# Fitting a nanobody to an acidic loop and an exposed strand

How does a binder grip a surface where charged side chains sit beside greasy ones and exposed backbone? That is the problem at this site on a putative ATP-dependent zinc protease domain-containing protein from Actinomycetota. All structures here are modelled, and changes in binding are judged by computation rather than at the bench.

Target sequence: MNSLEPIGWREWVALPEFDVPWTKAKIDTGARTSSLHAEEIEVHGDRVQFTITPWQGSELDSVRVDADVLEWRIVRSSSGYAEERPTILTDITIRDRSLPIELTLTQRHQMGFRMLVGREAIRTTFLVDPSRSYLGARPPKELRKRNRVSDEDE

Starting nanobody: QVQLVESGGGSVQAGGSLRLSCAASGSPLSDYNVGWFRQAPGKEREGVAALKTREGRTYYANSVKGRFTVSLDNAKNTVYLQMNSLKPEDTALYYCAATTLHSRNMLSVSLYDYWGQGTQVTVSA

Positions are numbered sequentially along each chain, without an antibody numbering scheme. The site includes a target loop, P16 to D19, and a neighbouring strand, V63 to D66. The nanobody meets them with its CDR2 and CDR3 loops. Each step alters the template, meaning the best design so far, and is compared with it.

## Around the target's D19

Binder E55, in CDR2, rests against the target's D19, putting like charges close together. What follows from E to T at position 55? Computed binding goes up, and the substitution enters the template. T55 still touches D19 but is neutral, so the gain probably comes from relieving repulsion.

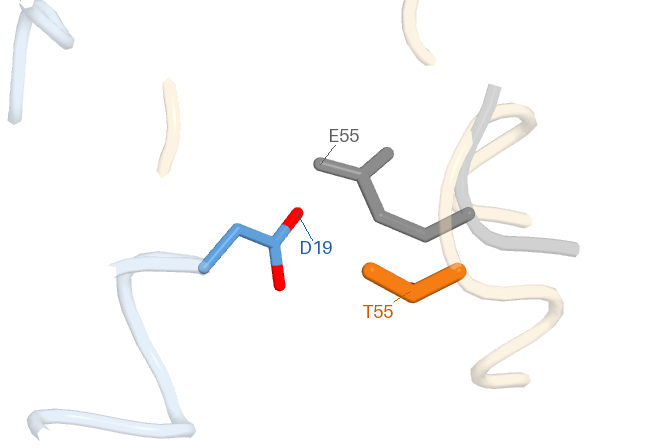
E to T at position 55 beside target D19, with the old side chain gray, the new one orange and target residues blue. These views use one predicted model apiece and draw its polar contacts as dashes; the text follows the consensus of the predictions, so the two can differ.

In CDR3, binder H102 lies against the target's F18, D19 and V63, hydrogen-bonds to D19, and pairs its backbone with that of R64 and D66. How does H to T at position 102 fare? The variant is expected to be a stronger binder and becomes the template. T102 keeps the hydrogen bonds and packs against F18, V63 and now V65. Threonine favors strand geometry and offers both a hydroxyl and a methyl group, which may suit this partly polar, partly greasy spot.

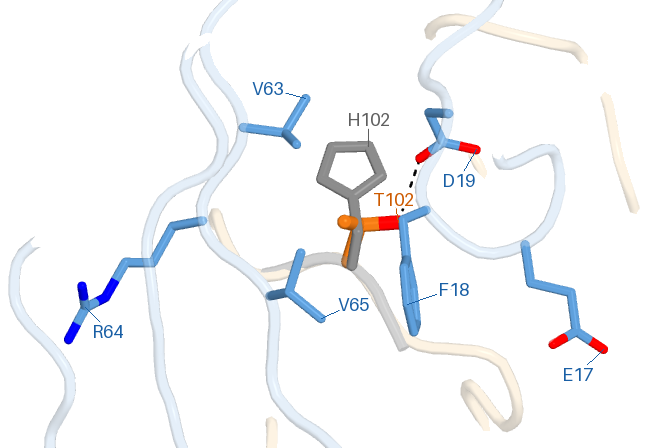
H to T at position 102, with target E17, F18, D19, V63, R64 and V65.

## CDR3 along the strand and loop

Binder S103 hydrogen-bonds to the backbone of the target's D66. What does S to D at position 103 do? Computed binding falls sharply, and the template stays. The model cannot place this variant reliably, so its contacts are unknown. A new negative charge near the target's D66 and E17 is a plausible cause.

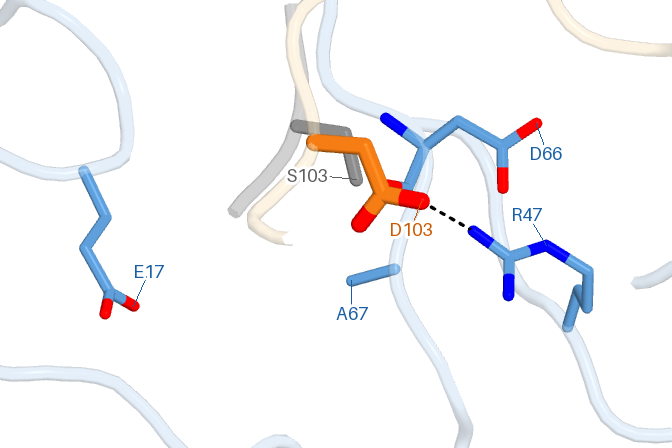
S to D at position 103, with target E17, R47, D66 and A67.

Binder T55 touches the target's D19, while binder L101 lies across Q49 and R64. What comes of T to L at position 55 together with L to Y at position 101? The pair is expected to make a much weaker binder and is dropped. L55 still touches D19, and Y101 adds a hydrogen bond to Q49 and contact with D66. These contacts do not explain the loss, and this step cannot assign it to either substitution.

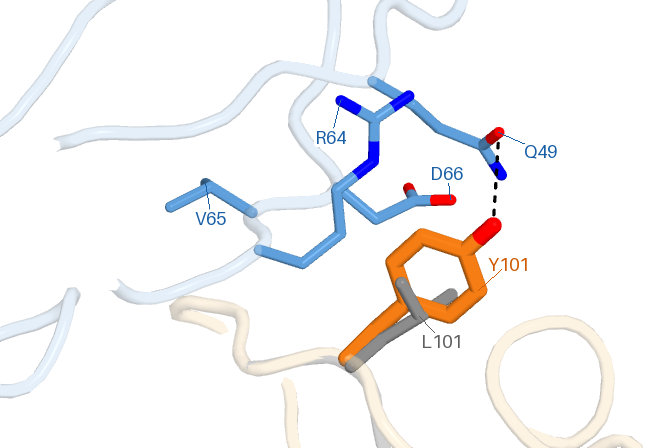
L to Y at position 101, with target Q49, R64, V65 and D66.

The side chains of binder T102 and S103 hydrogen-bond to the target's D19 and D66 backbone, respectively. Where do T to I at position 102 and S to N at position 103 lead? Computed binding goes down, so neither is kept. I102 preserves the backbone pairing but loses the bond to D19 and contact with V65. N103 adds a bond to D66; elsewhere, binder R54 reaches the backbone of target S62 and binder L101 touches D66. Losing the hydroxyl at 102 may matter, though either substitution could be responsible.

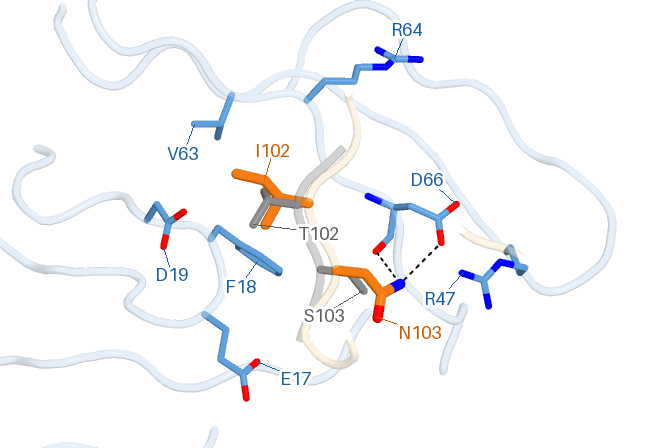
T to I at position 102 and S to N at position 103, with target E17, F18, D19, R47, V63, R64 and D66.

Binder D31, in CDR1, has no lasting target contact. Binder R104 packs against the target's E17, forms a salt bridge with it, and hydrogen-bonds to the L89 backbone. What happens with D to S at position 31 and R to K at position 104? This design is expected to be a stronger binder, and both substitutions are carried forward. K104 repeats arginine's interactions and S31 makes no steady contact, leaving no visible explanation. Shedding a negative charge might help against an acidic site, but the two effects are not separated here.

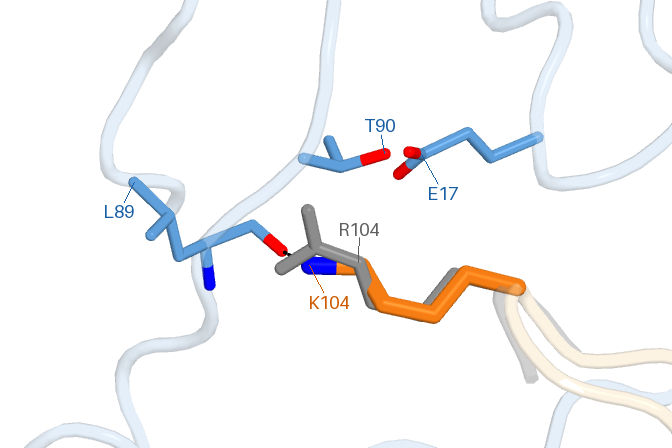
R to K at position 104, with target E17, L89 and T90.

Binder L101 now covers the target's Q49, R64 and D66, and S103 holds the D66 backbone. How does the design respond to L to D at position 101 with S to L at position 103? Computed binding drops steeply, and the pair is discarded. No dependable binding arrangement emerges. One substitution trades greasy packing for a charge near D66, and the other removes a hydrogen-bonding hydroxyl; either could be costly.

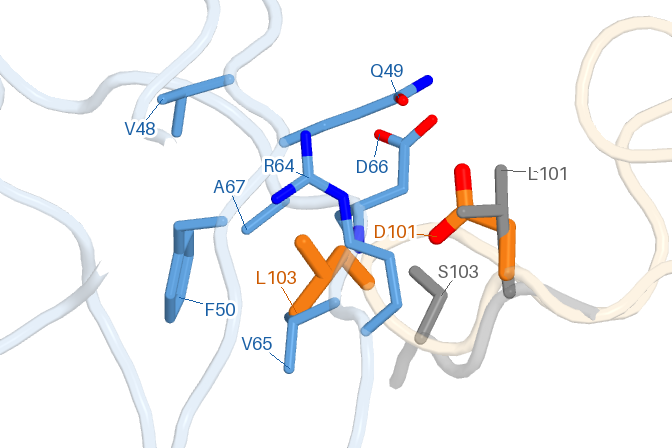
L to D at position 101 and S to L at position 103, laid onto the template's pose, with target V48, Q49, F50, R64, V65, D66 and A67.

What about S to N at position 103 alone, replacing the serine that bonds to the target's D66 backbone? The result is expected to be a much weaker binder, so serine stays. N103 keeps that bond and adds another to D66, yet this brings no predicted benefit. The larger amide may fit poorly so close to the paired backbones.

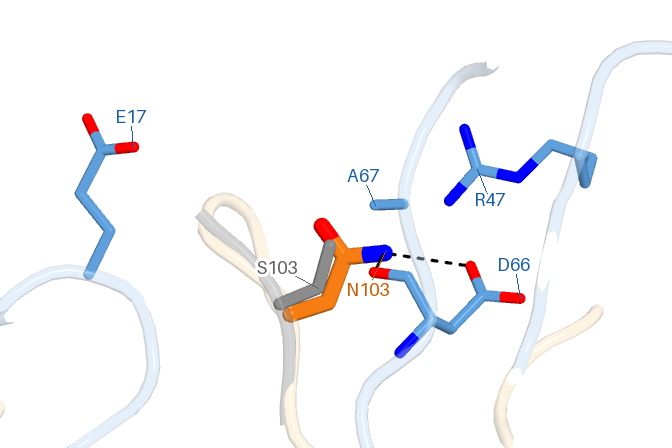
S to N at position 103, with target E17, R47, D66 and A67.

Binder K104 engages the target's E17 and L89 backbone, while binder D113 in CDR3 has no regular contact. What is the effect of K to R at position 104 plus D to S at position 113? Computed binding is about the same, and the template is retained. R104 makes the same interactions as lysine, and S113 makes no lasting ones. Either positive residue seems workable at 104, although opposing effects could be cancelling.

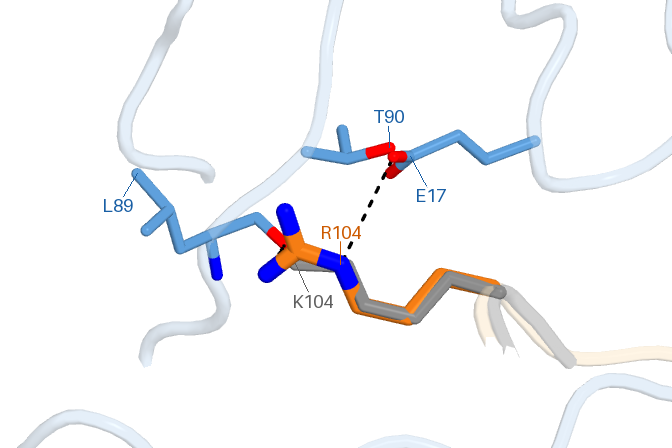
K to R at position 104, with target E17, L89 and T90.

Binder S103 has only a short hydroxyl side chain with which to reach the target's D66 backbone. How does S to T at position 103 compare? Computed binding goes down, and threonine is not adopted. The hydrogen bond survives, which suggests that the added methyl group crowds the spot or alters the loop's preferred shape.

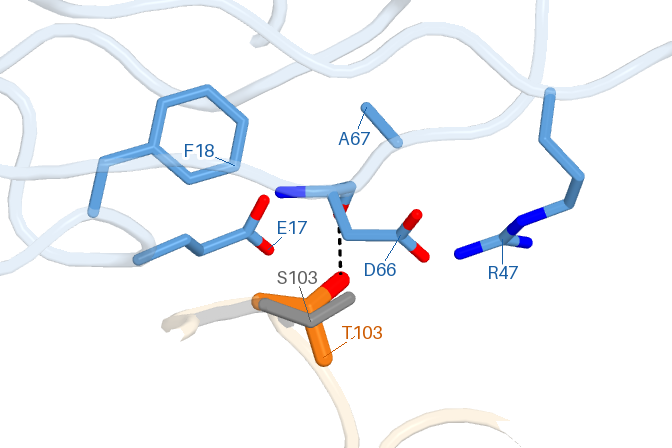
S to T at position 103, with target E17, F18, R47, D66 and A67.

## Where CDR2 and CDR3 share the site

Binder K52 hydrogen-bonds to the target's E17 backbone and lies against D19 in a salt bridge; S103 bonds to the D66 backbone. What results from K to R at position 52 with S to D at position 103? A much weaker binder is expected, and the template stands. The model finds no trustworthy placement. D103 alone did the same in an earlier template, so this says little about arginine at 52.

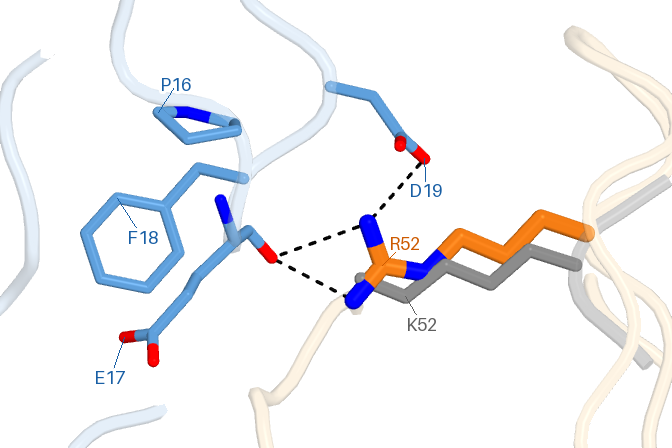
K to R at position 52, with target P16, E17, F18 and D19.

Binder L101 rests on the target's Q49, R64 and D66. What does L to Y at position 101 do by itself? Computed binding declines, and leucine remains. Y101 touches the same residues and hydrogen-bonds to Q49, so the contacts give no clear reason. A rigid ring may settle over these side chains less comfortably than leucine does.

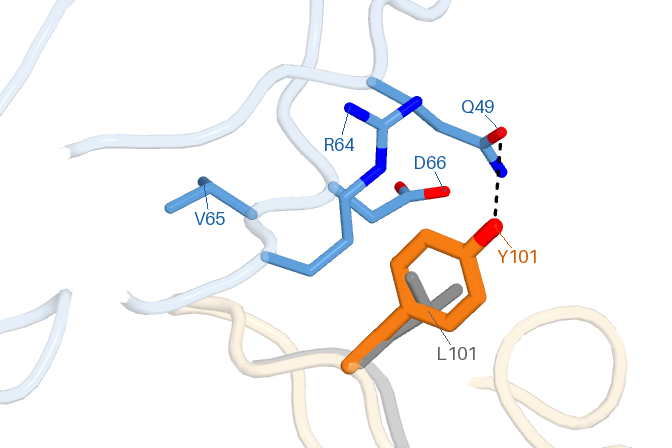
L to Y at position 101, with target Q49, R64, V65 and D66.

Binder K52 holds the target's E17 backbone and D19, while binder R54 only grazes D19, D61, S62 and V63. What follows from K to Y at position 52 and R to S at position 54? Computed binding goes down a long way, and both are set aside. Y52 keeps the backbone bond but cannot form the salt bridge. Binder S54 and T55 now hydrogen-bond to D19, and binder R57 packs against P16 and E17. In CDR3, however, T102 loses its D19 bond and V65 contact, and K104 loses its salt bridge to E17. Removing two positive charges beside an acidic loop probably contributes, and the disturbance spreads beyond the substituted positions.

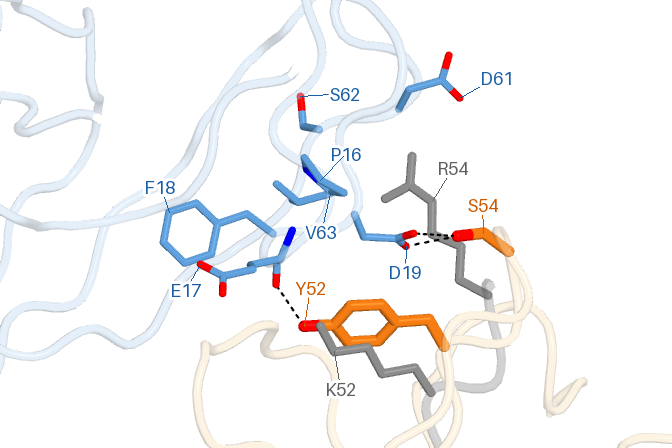
K to Y at position 52 and R to S at position 54, with target P16, E17, F18, D19, D61, S62 and V63.

Binder R54 brushes the target's D19 and D61 to V63. What does R to N at position 54 do alone? The variant is expected to be a weaker binder, so arginine is kept. N54 just skims D19. Charges attract without close contact, so R54 may be useful simply by being positive near D19 and D61.

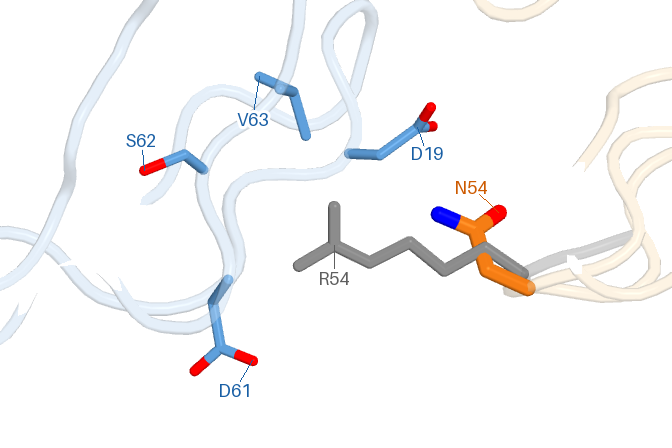
R to N at position 54, with target D19, D61, S62 and V63.

Binder T55 sits against the target's D19, and L101 against Q49, R64 and D66. How do T to I at position 55 and L to M at position 101 fare together? Computed binding goes down, leaving the template unchanged. I55 hardly reaches D19, and M101 loses contact with D66. Looser packing at either position could account for the decline.

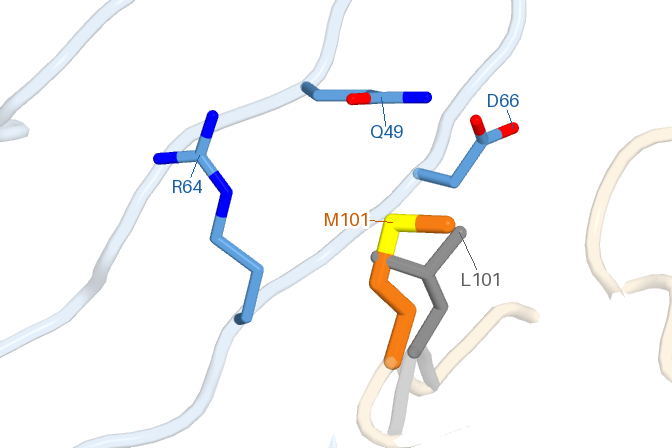
L to M at position 101, with target Q49, R64 and D66.

Binder K104 makes a salt bridge with the target's E17 and a hydrogen bond to the L89 backbone. What comes of K to I at position 104? It is expected to give a far weaker binder and is not kept. I104 packs against E17, F18 and T90 but makes neither polar interaction. Binder S103 also presses against D66, while L101 slips off Q49. Greasy contact apparently cannot replace a positive group here.

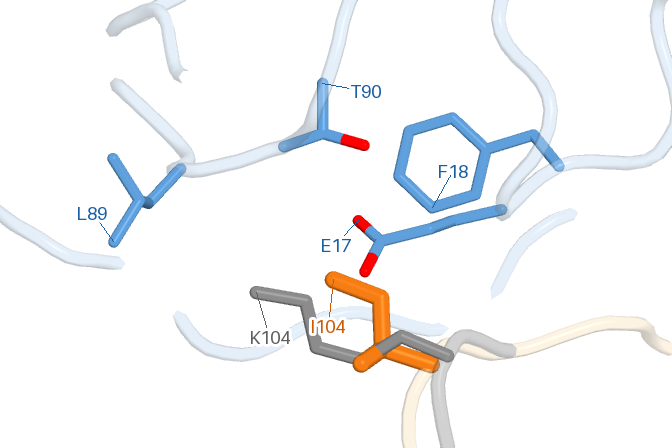
K to I at position 104, with target E17, F18, L89 and T90.

Binder L101 packs over the target's Q49, R64 and D66, and S103 bonds to the D66 backbone. Where do L to W at position 101 and S to G at position 103 lead? Computed binding falls heavily, and the pair is left behind. W101 extends its contacts to V65 and binder T100 gains a hydrogen bond to R64, but G103 loses serine's bond and only brushes E17, F18 and D66. The missing hydroxyl, a floppier loop or the bulky ring could each contribute.

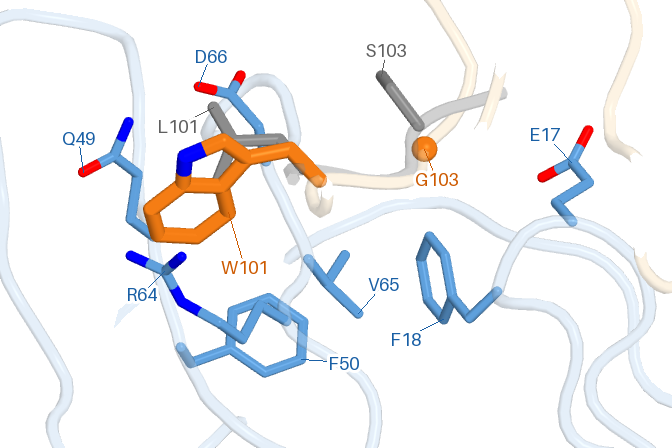
L to W at position 101 and S to G at position 103, with target E17, F18, Q49, F50, R64, V65 and D66.

## The whole interface

The best design carries D to S at position 31, E to T at position 55, H to T at position 102 and R to K at position 104. It is expected to be a much stronger binder than the starting nanobody, and its interface is modelled with confidence.

Final nanobody: QVQLVESGGGSVQAGGSLRLSCAASGSPLSSYNVGWFRQAPGKEREGVAALKTRTGRTYYANSVKGRFTVSLDNAKNTVYLQMNSLKPEDTALYYCAATTLTSKNMLSVSLYDYWGQGTQVTVSA

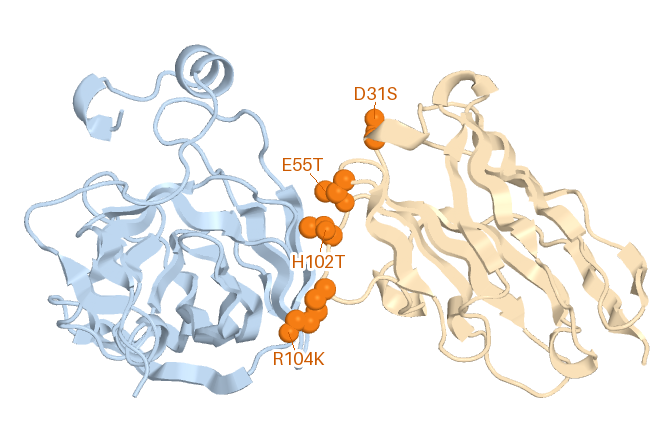
The final complex, with the target pale blue, the binder pale orange and side chains that differ from the start as orange spheres.

What does this target want? Along its strand, the predictions favor a close-fitting CDR3. Leucine at binder position 101 covers the target's Q49, R64 and D66, with binder L111 also resting on D66. Threonine at 102 pairs with the strand's backbone, packs against F18, V63 and V65, and hydrogen-bonds to D19. Position 103 is best served by serine's small hydroxyl, bonded to the D66 backbone.

Around the acidic loop, the predictions favor positive binder residues: lysine or arginine at 104 for the target's E17, lysine at 52 for D19, and arginine nearby at 54. Binder R57 holds the P16 backbone, and neutral threonine suits position 55. They argue against acidic side chains at 55 or 103, anything larger than serine at 103, an aromatic ring at 101, and a greasy replacement for the charge at 104, even when such a change adds contacts.